# Reshaping an antibody Fv against a bacterial 4-hydroxybenzoyl-CoA thioesterase

The antibody covered a largely helical surface of a bacterial 4-hydroxybenzoyl-CoA thioesterase, where a stretch from the first half of the chain lay alongside the C-terminal helix. This surface mixed aromatic and aliphatic side chains with exposed aspartates. All structures and binding effects described here were computed, and none was tested by experiment.

Target sequence: MSLVVRKTIDIRFSEVDSMRVVWHGSYVKFLEDGRECFGDKFGLGYLDVAAQGLLIPIVDMKLSYKKSAKYGDKLVVETRFISSLAAKLIFEYTIYRKADMAVLVKAQTTQVFTDKEGQLLLCCPDFYIDWKSSVGILK

Starting Fv: VH: QVQLVQSGAEVKKPGASVKVSCKGSGYALTGRTIHWVRQAPGQRLEWIGEIRLYDGKTKYNQKFKGRVTLTVDISASTAYMELSSLRSEDTAVYYCARALPGRLLYIWGQGTLVTVSS VL: DVVMTQSPLSLPVTPGEPASISCRSSQSLLDSNGRNRLNWYLQKPGQSPQLLIYGASRRLSGVPDRFSGSGSGTDFTLKISRVEAEDVGVYYCMQTLQIPLTFGQGTKVEIK

Predicted structure:
């Protein structure tokens, strides 16, 4: 089963560039908004992981910019969890313009698990296995 | 700061019902499973059931099935446990607890004393 | 139901001395991934239970390292290497393998 959330974003003036379009770097923050929405809904947020004594830094990020957005547009950030046997959190994103649902950006991020000292976990932590079971990804 | 705050103590007659509330602050209820556990005077902890918040799926201890109902009001950040057809042996402190994955009862409410007496 | 049996039920200790609490289950607590579904809780006088150990041997963040858990399958032990006054209370083991979740009788640790 795949898990998906959608988050509506109102564009702030500070998020556009001098050409009155959303600056390409602002989309990175919108991806974070998507991950936070996902974590809140399914119980896999930063605080959930921190309670286990772990951190989840991003180690890879890809964005493909299809169309521009401008001040006044509303965006929908769709965040999809991609299941993997690796000790990784993989999310796919599609950012839509809400008015016409045109695809503006497609993206993917990958996070890993580390301890508080930054040491990489090579195997899935037990809580992550249990989480996958709790949301119906593992039997 | 995540906290679970329960409703106050209650005194009930046999045959009545009681509904205990468990209000969360911060991340207390979103994306989580809430468990209910009771403790009668001088006795061990006893698990009542759990409710998964994002879809409302419940699991109950069969001992209480037919008498207990777990619900949640997400907009109020409040979980509820209702126990019906009360008996004197239902006198206990009732706890709610927020679970991490793996049924780790990490954050507990302060407890609600329910006294059932004639 | 999985029956959890603790021993001893009462454990008076001298401050600074070790304490050991046994928990035995009526069936194996190993799940399909080879993990022991056994937690330990402490209920201090007048307080709600607090989680100490999960997965038989893993300390929750913030729990002092004088607490350690061990065992597998049906036999589990909680050890306190040097008991302090703040460690008094009732210790419970709990299995999370199957519903209903069940607790041991509790072990009351007190300073003598």
């Amino acid at each position: 089963m795949s898990l998906v959330v959608r988050k509506t974003i109102d564009i702030r003036f500070s998020e556009v560039d001098s050409m009155r379009v959303v600056w390409h770097g602002s989309y990175v923050k919108f991806l974070e908004d998507g991950r936070e929405c996902f974590g809140d809904k399914f119980g896999l947020g930063y605080l959930d992981v921190a309670a286990q004594g772990l951190l989840i830094p991003i180690v890879d990020m890809k964005l493909s910019y299809k169309k521009s957005a401008k001040y006044g547009d509303k965006l929908v950030v769709e965040t999809r969890f991609i299941s993997s046997l690796a000790a990784k959190l993989i999310f796919e994103y599609t950012i839509y313009r809400k008015a016409d649902m045109a695809v503006l950006v497609k993206a993917q991020t990958t996070q890993v698990f580390t301890d508080k000292e930054g040491q990489l976990l090579l195997c899935c932590p037990d809580f992550y296995i249990d989480w996958k079971s709790s949301v119906g990804i593992l039997k | 700061q995540v906290q679970l705050v329960q409703s106050g103590a209650e005194v009930k007659k046999p045959g009545a019902s009681v509904k205990v509330s468990c209000k969360g602050s911060g991340y207390a209820l979103t994306g989580r499973t809430i468990h209910w556990v009771r403790q009668a005077p001088g006795q061990r902890l006893e698990w009542i059931g759990e409710i998964r918040l994002y879809d409302g799926k419940t699991k109950y201890n069969q001992k209480f099935k037919g008498r207990v109902t777990l619900t949640v009001d997400i907009s109020a950040s409040t979980a509820y446990m209702e126990l019906s057809s009360l008996r004197s042996e239902d006198t206990a402190v009732y706890y709610c607890a927020r679970a991490l994955p793996g049924r780790l009862l990490y954050i507990w409410g302060q407890g609600t004393l329910v006294t059932v007496s004639s | 139901d999985v029956v959890m049996t603790q021993s001893p039920l009462s454990l008076p200790v001298t401050p600074g001395e070790p304490a050991s609490i046994s928990c035995r289950s009526s069936q194996s607590l190993l799940d399909s991934n080879g993990r022991n579904r056994l937690n330990w809780y402490l209920q201090k006088p007048g307080q709600s239970p607090q989680l100490l150990i999960y997965g038989a041997s893993r300390r929750l963040s913030g729990v002092p390292d004088r607490f350690s858990g061990s065992g597998s399958g049906t036999d589990f032990t909680l050890k306190i290497s040097r008991v302090e006054a703040e460690d008094v209370g009732v210790y419970y083991c709990m299995q999370t393998l199957q519903i209903p979740l069940t607790f041991g009788q509790g072990t009351k640790v007190e300073i003598k």

Residues are numbered sequentially along each chain, without an antibody numbering scheme. Each variant was built on the incumbent, the best design up to that point, and compared with it.

## Heavy-chain Y54F

Heavy-chain Y54F raised predicted affinity and gave a new incumbent. In CDR-H2, the tyrosine had rested against target F42 and V135, and phenylalanine kept both neighbors while adding K41. Removing the hydroxyl probably let the ring settle into this mostly nonpolar patch without the cost of burying a polar group.

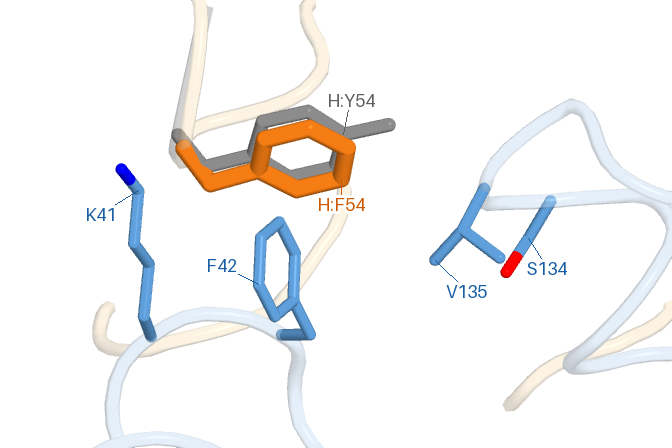
Heavy-chain Y54F, with the old side chain in gray, the new one in orange, and target K41, F42, S134 and V135 in blue. Dashes in these pictures mark polar contacts in a single prediction; the text goes by what most predictions agree on, which may be fewer bonds.

## Heavy-chain G31E

Heavy-chain G31E was predicted to be severely damaging and was dropped. This CDR-H1 glycine had skimmed target D40 through G43, and the mutant could not be placed reliably on the target. Glutamate may have been too bulky there, or repelled by target D40.

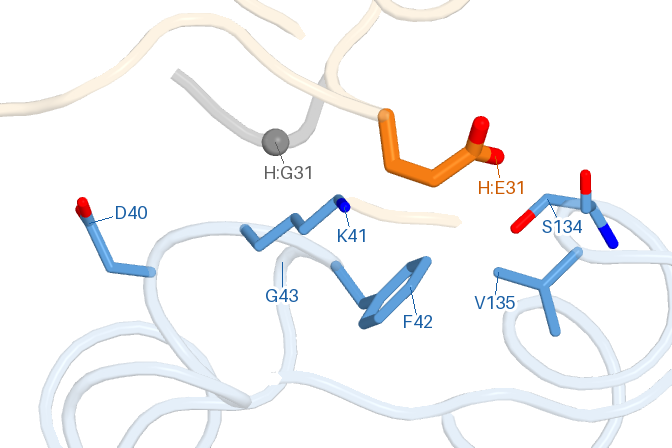
Heavy-chain G31E beside target D40 through G43, S134 and V135.

## Heavy-chain F54W

With heavy-chain F54W, predicted affinity fell, so phenylalanine stayed. Both rings lay against target K41, F42 and V135, and the contacts alone did not explain the loss. The larger indole may simply have fitted the patch less comfortably.

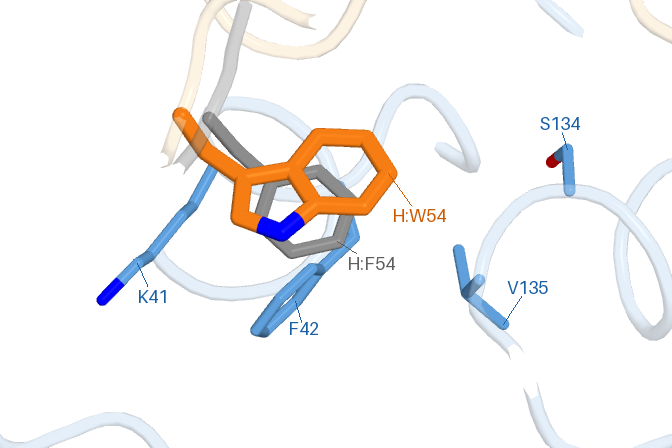
Heavy-chain F54W with target K41, F42, S134 and V135.

## Light-chain L60F

Light-chain L60F was predicted to be beneficial and was carried forward. Neither side chain at this CDR-L2 position made a persistent target contact, although heavy-chain R32 now leaned on target G43. Any benefit may have been indirect, perhaps through a small shift in how the Fv sat.

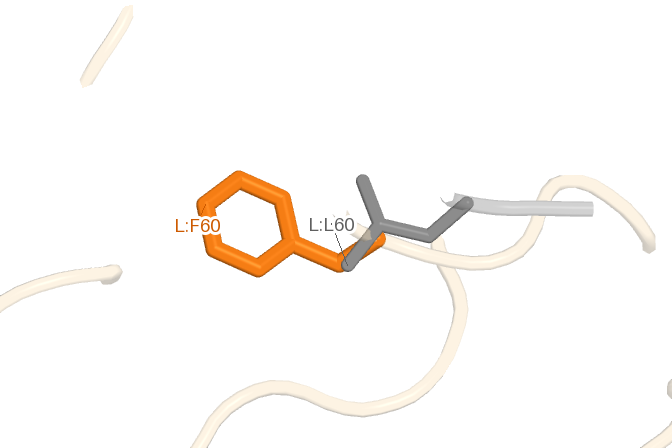
Light-chain L60F, with no target residue near enough to be drawn.

## Heavy-chain A28T+R52K+G102P

Heavy-chain A28T+R52K+G102P was far inferior by the score, and the incumbent stood. Beforehand, A28 in CDR-H1 had grazed target D40, R52 in CDR-H2 had hydrogen-bonded to the backbone of target S134, and G102 in CDR-H3 had brushed target D130. The variant gave no trustworthy binding orientation. Lysine might have missed the hydrogen bond, or proline might have distorted the loop, but no single mutation could be blamed.

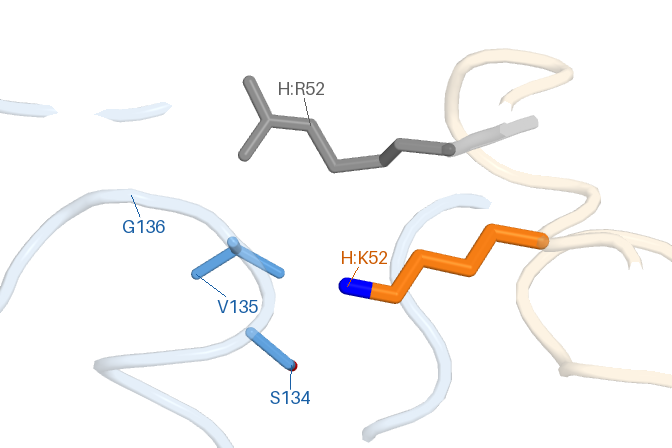
Heavy-chain R52K near target S134, V135 and G136.

## Heavy-chain R32I+K57V with light-chain N33R

Predicted affinity rose with heavy-chain R32I+K57V and light-chain N33R, and all three entered the incumbent. In CDR-H1, R32 had formed a salt bridge with target D48 and lain against G43, hydrogen-bonding to its backbone. Isoleucine gave up those polar bonds and nestled against target G43, W131 and S134. In CDR-L1, the longer arginine turned a glancing approach to target I129 into real packing. Heavy-chain position 57, in CDR-H2, had no lasting contact before or after.

Elsewhere, heavy-chain L100 gained contact with target D48, heavy-chain P101 with target F127, and light-chain F60 with target A51. This suggested a closer fit across the interface, though the credit belonged to the combination.

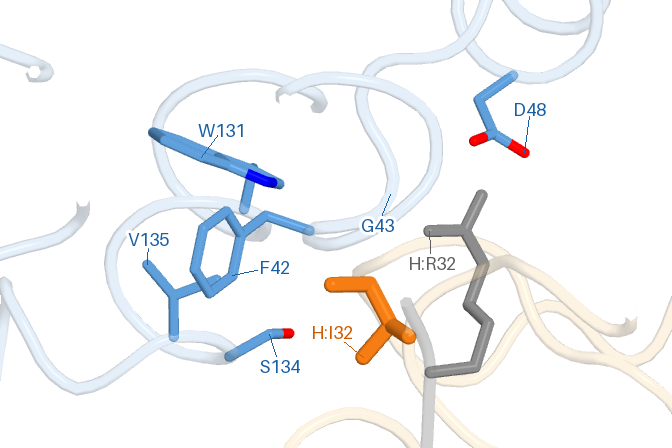
Heavy-chain R32I among target F42, G43, D48, W131, S134 and V135.

## Heavy-chain F54W on the updated incumbent

On this background, heavy-chain F54W was again predicted to be harmful and was set aside. Phenylalanine by now reached target M1 as well as K41, F42 and V135, whereas tryptophan lost M1. A new backbone hydrogen bond between heavy-chain G31 and target D40 apparently did not compensate.

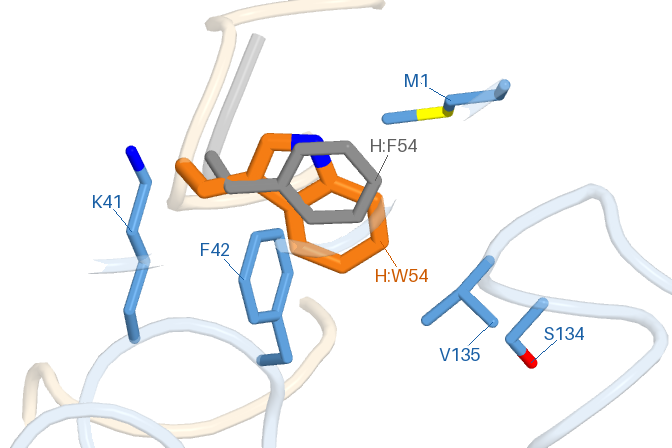
Heavy-chain F54W with target M1, K41, F42, S134 and V135.

## Heavy-chain F54I+R98Q with light-chain R33T

Combining heavy-chain F54I+R98Q with light-chain R33T sent predicted affinity sharply down, and none of the mutations was kept. They removed the ring that lay on target M1, K41, F42 and V135, the CDR-H3 charge that paired with target D48, and the long CDR-L1 side chain that reached target I129. The resulting complex was too uncertain to interpret, so the losses could not be apportioned.

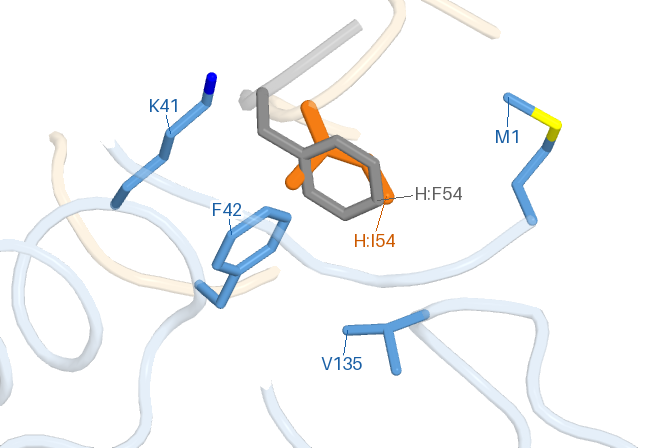
Heavy-chain F54I near target M1, K41, F42 and V135.

## Heavy-chain R98N+P101V with light-chain R35K

Heavy-chain R98N+P101V with light-chain R35K was predicted to be strongly deleterious and was discarded. In CDR-H3, asparagine lost the salt bridge to target D48, while valine retained proline's contacts with target F127, D130 and W131. In CDR-L1, lysine still paired with target D126 but lost both the hydrogen bond to its backbone and the salt bridge to D130.

Arginine's broad guanidinium can span partners that lysine cannot. A thinner charge network was thus a plausible cause, despite a new salt bridge from light-chain R33 to target D126, but losing proline's rigidity could also have mattered.

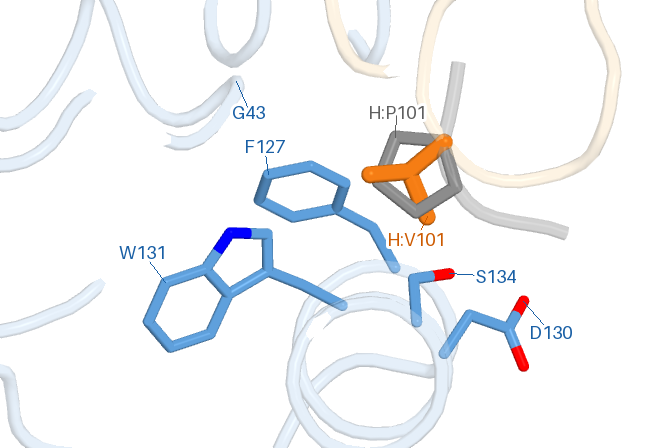
Heavy-chain P101V with target G43, F127, D130, W131 and S134.

## Heavy-chain I32L

Heavy-chain I32L was predicted to be neutral, leaving the incumbent in place. Leucine stayed against target S134 but let go of G43 and W131. Those particular contacts of isoleucine therefore seemed dispensable.

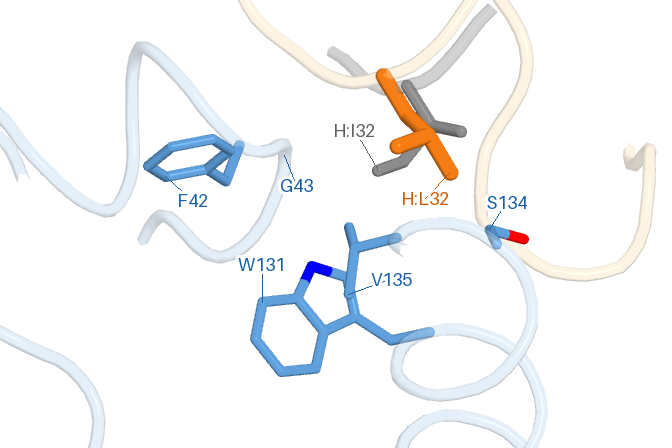
Heavy-chain I32L beside target F42, G43, W131, S134 and V135.

## Heavy-chain I32P+L104I with light-chain F60L

Heavy-chain I32P+L104I with light-chain F60L was predicted to be tolerated, but did not displace the incumbent. Of isoleucine's partners, proline kept only target S134. Heavy-chain position 104, in CDR-H3, lost a faint contact with target Q52, and light-chain L60 met target A51 as phenylalanine had.

Meanwhile, heavy-chain L100 picked up target Q52, heavy-chain Y106 reached target A51, and light-chain Y54 hydrogen-bonded to the backbone of target Q52. These gains may have offset losses, so each mutation was not necessarily harmless alone.

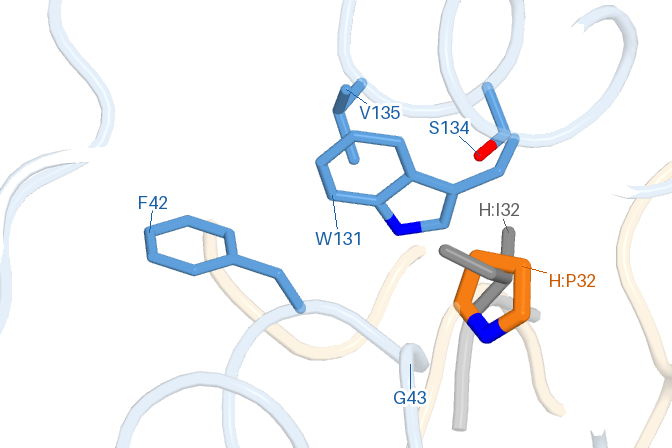
Heavy-chain I32P with target F42, G43, W131, S134 and V135.

## Heavy-chain I32D

Heavy-chain I32D was inferior by the score, and isoleucine remained. Aspartate made a hydrogen bond to target S134 in place of the packing against G43, W131 and S134, and heavy-chain P101 slipped away from target F127. Since leucine had also shed contacts without penalty, the likelier trouble was a partly buried negative charge facing an already acidic surface.

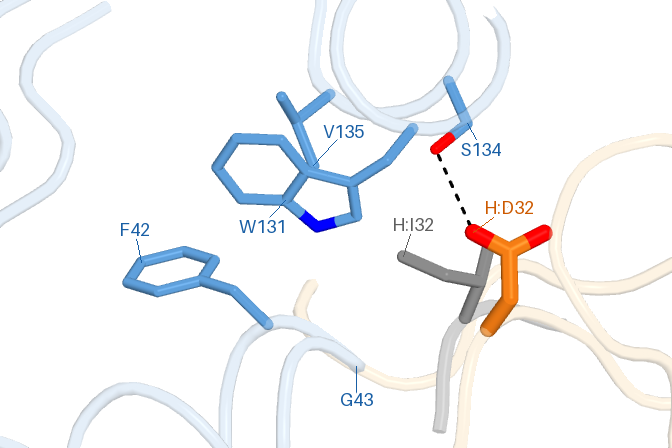
Heavy-chain I32D among target F42, G43, W131, S134 and V135.

## Light-chain R33Y

Predicted affinity was essentially unchanged by light-chain R33Y, which was not adopted. Tyrosine covered target I129 as arginine had. Light-chain R35 also gained contact with I129, and heavy-chain G31 formed a backbone hydrogen bond with target D40. Reach and packing surface appeared to matter more at the mutated position than positive charge.

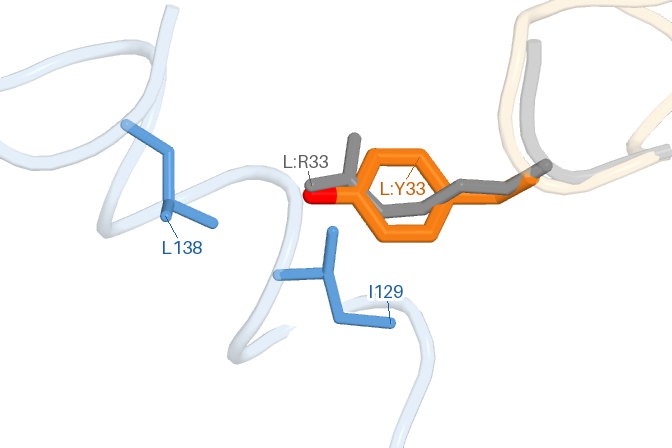
Light-chain R33Y near target I129 and L138.

## Heavy-chain F54I

On its own, heavy-chain F54I was predicted to be highly damaging and was rejected. Isoleucine held on to target F42 but lost M1, K41 and V135. A short, branched side chain presumably could not span the patch as a flat ring did. This mutation could have sufficed to sink the earlier combination containing it, though that did not clear its companions.

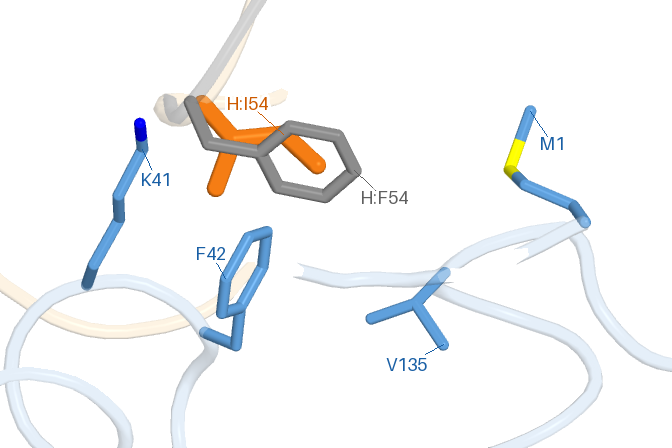
Heavy-chain F54I with target M1, K41, F42 and V135.

## Heavy-chain P101L

Predicted affinity fell steeply with heavy-chain P101L, so proline was retained. It had sat against target F127, D130 and W131, and with leucine no dependable model of the complex emerged. Proline probably supplied both a compact shape and a constrained CDR-H3 backbone, a reading consistent with the poor showing of the valine-containing variant.

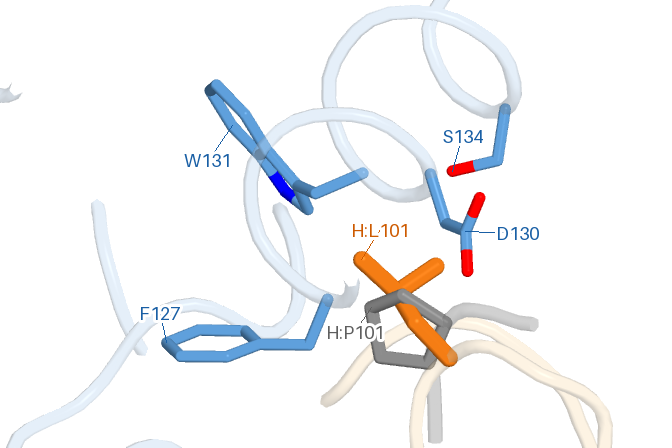
Heavy-chain P101L beside target F127, D130, W131 and S134.

## The final design

The best design carried heavy-chain R32I+Y54F+K57V and light-chain N33R+L60F. It was far superior to the starting Fv by the score, although its interface was modelled with only moderate confidence.

Final Fv: VH: QVQLVQSGAEVKKPGASVKVSCKGSGYALTGITIHWVRQAPGQRLEWIGEIRLFDGVTKYNQKFKGRVTLTVDISASTAYMELSSLRSEDTAVYYCARALPGRLLYIWGQGTLVTVSS VL: DVVMTQSPLSLPVTPGEPASISCRSSQSLLDSRGRNRLNWYLQKPGQSPQLLIYGASRRFSGVPDRFSGSGSGTDFTLKISRVEAEDVGVYYCMQTLQIPLTFGQGTKVEIK

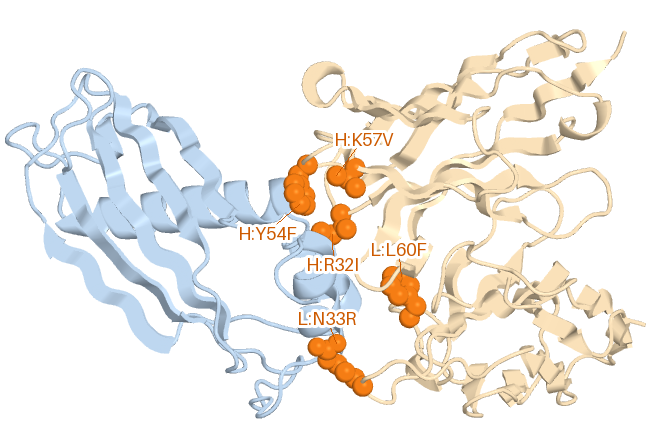
The final complex, with the target in pale blue, the Fv in pale orange, and side chains that differ from the start as orange spheres.

## What this target wants from a binder

The predictions most clearly favored two heavy-chain residues: phenylalanine at 54, spread across target M1, K41, F42 and V135, and proline at 101, seated on target F127, D130 and W131. They also preferred glycine to glutamate at heavy-chain 31. There was more latitude at heavy-chain 32, where isoleucine and leucine served about equally, and at light-chain 33, where arginine or tyrosine could cover target I129. Phenylalanine was favored at light-chain 60 when changed alone, for no clear structural reason.

Around this packing, the models placed arginines against the target's acids, with heavy-chain R98 on D48 and light-chain R35, R37 and R58 around D126 and D130. Heavy-chain R52 bonded to the backbone of target S134. The predictions supported keeping this network, with the caveat that heavy-chain R52 and R98 and light-chain R35 were changed only in combinations, and light-chain R37 and R58 never were. In the heavy chain, they argued against acidic residues at 31 or 32, a hydroxylated or larger ring or an isoleucine at 54, and leucine at 101.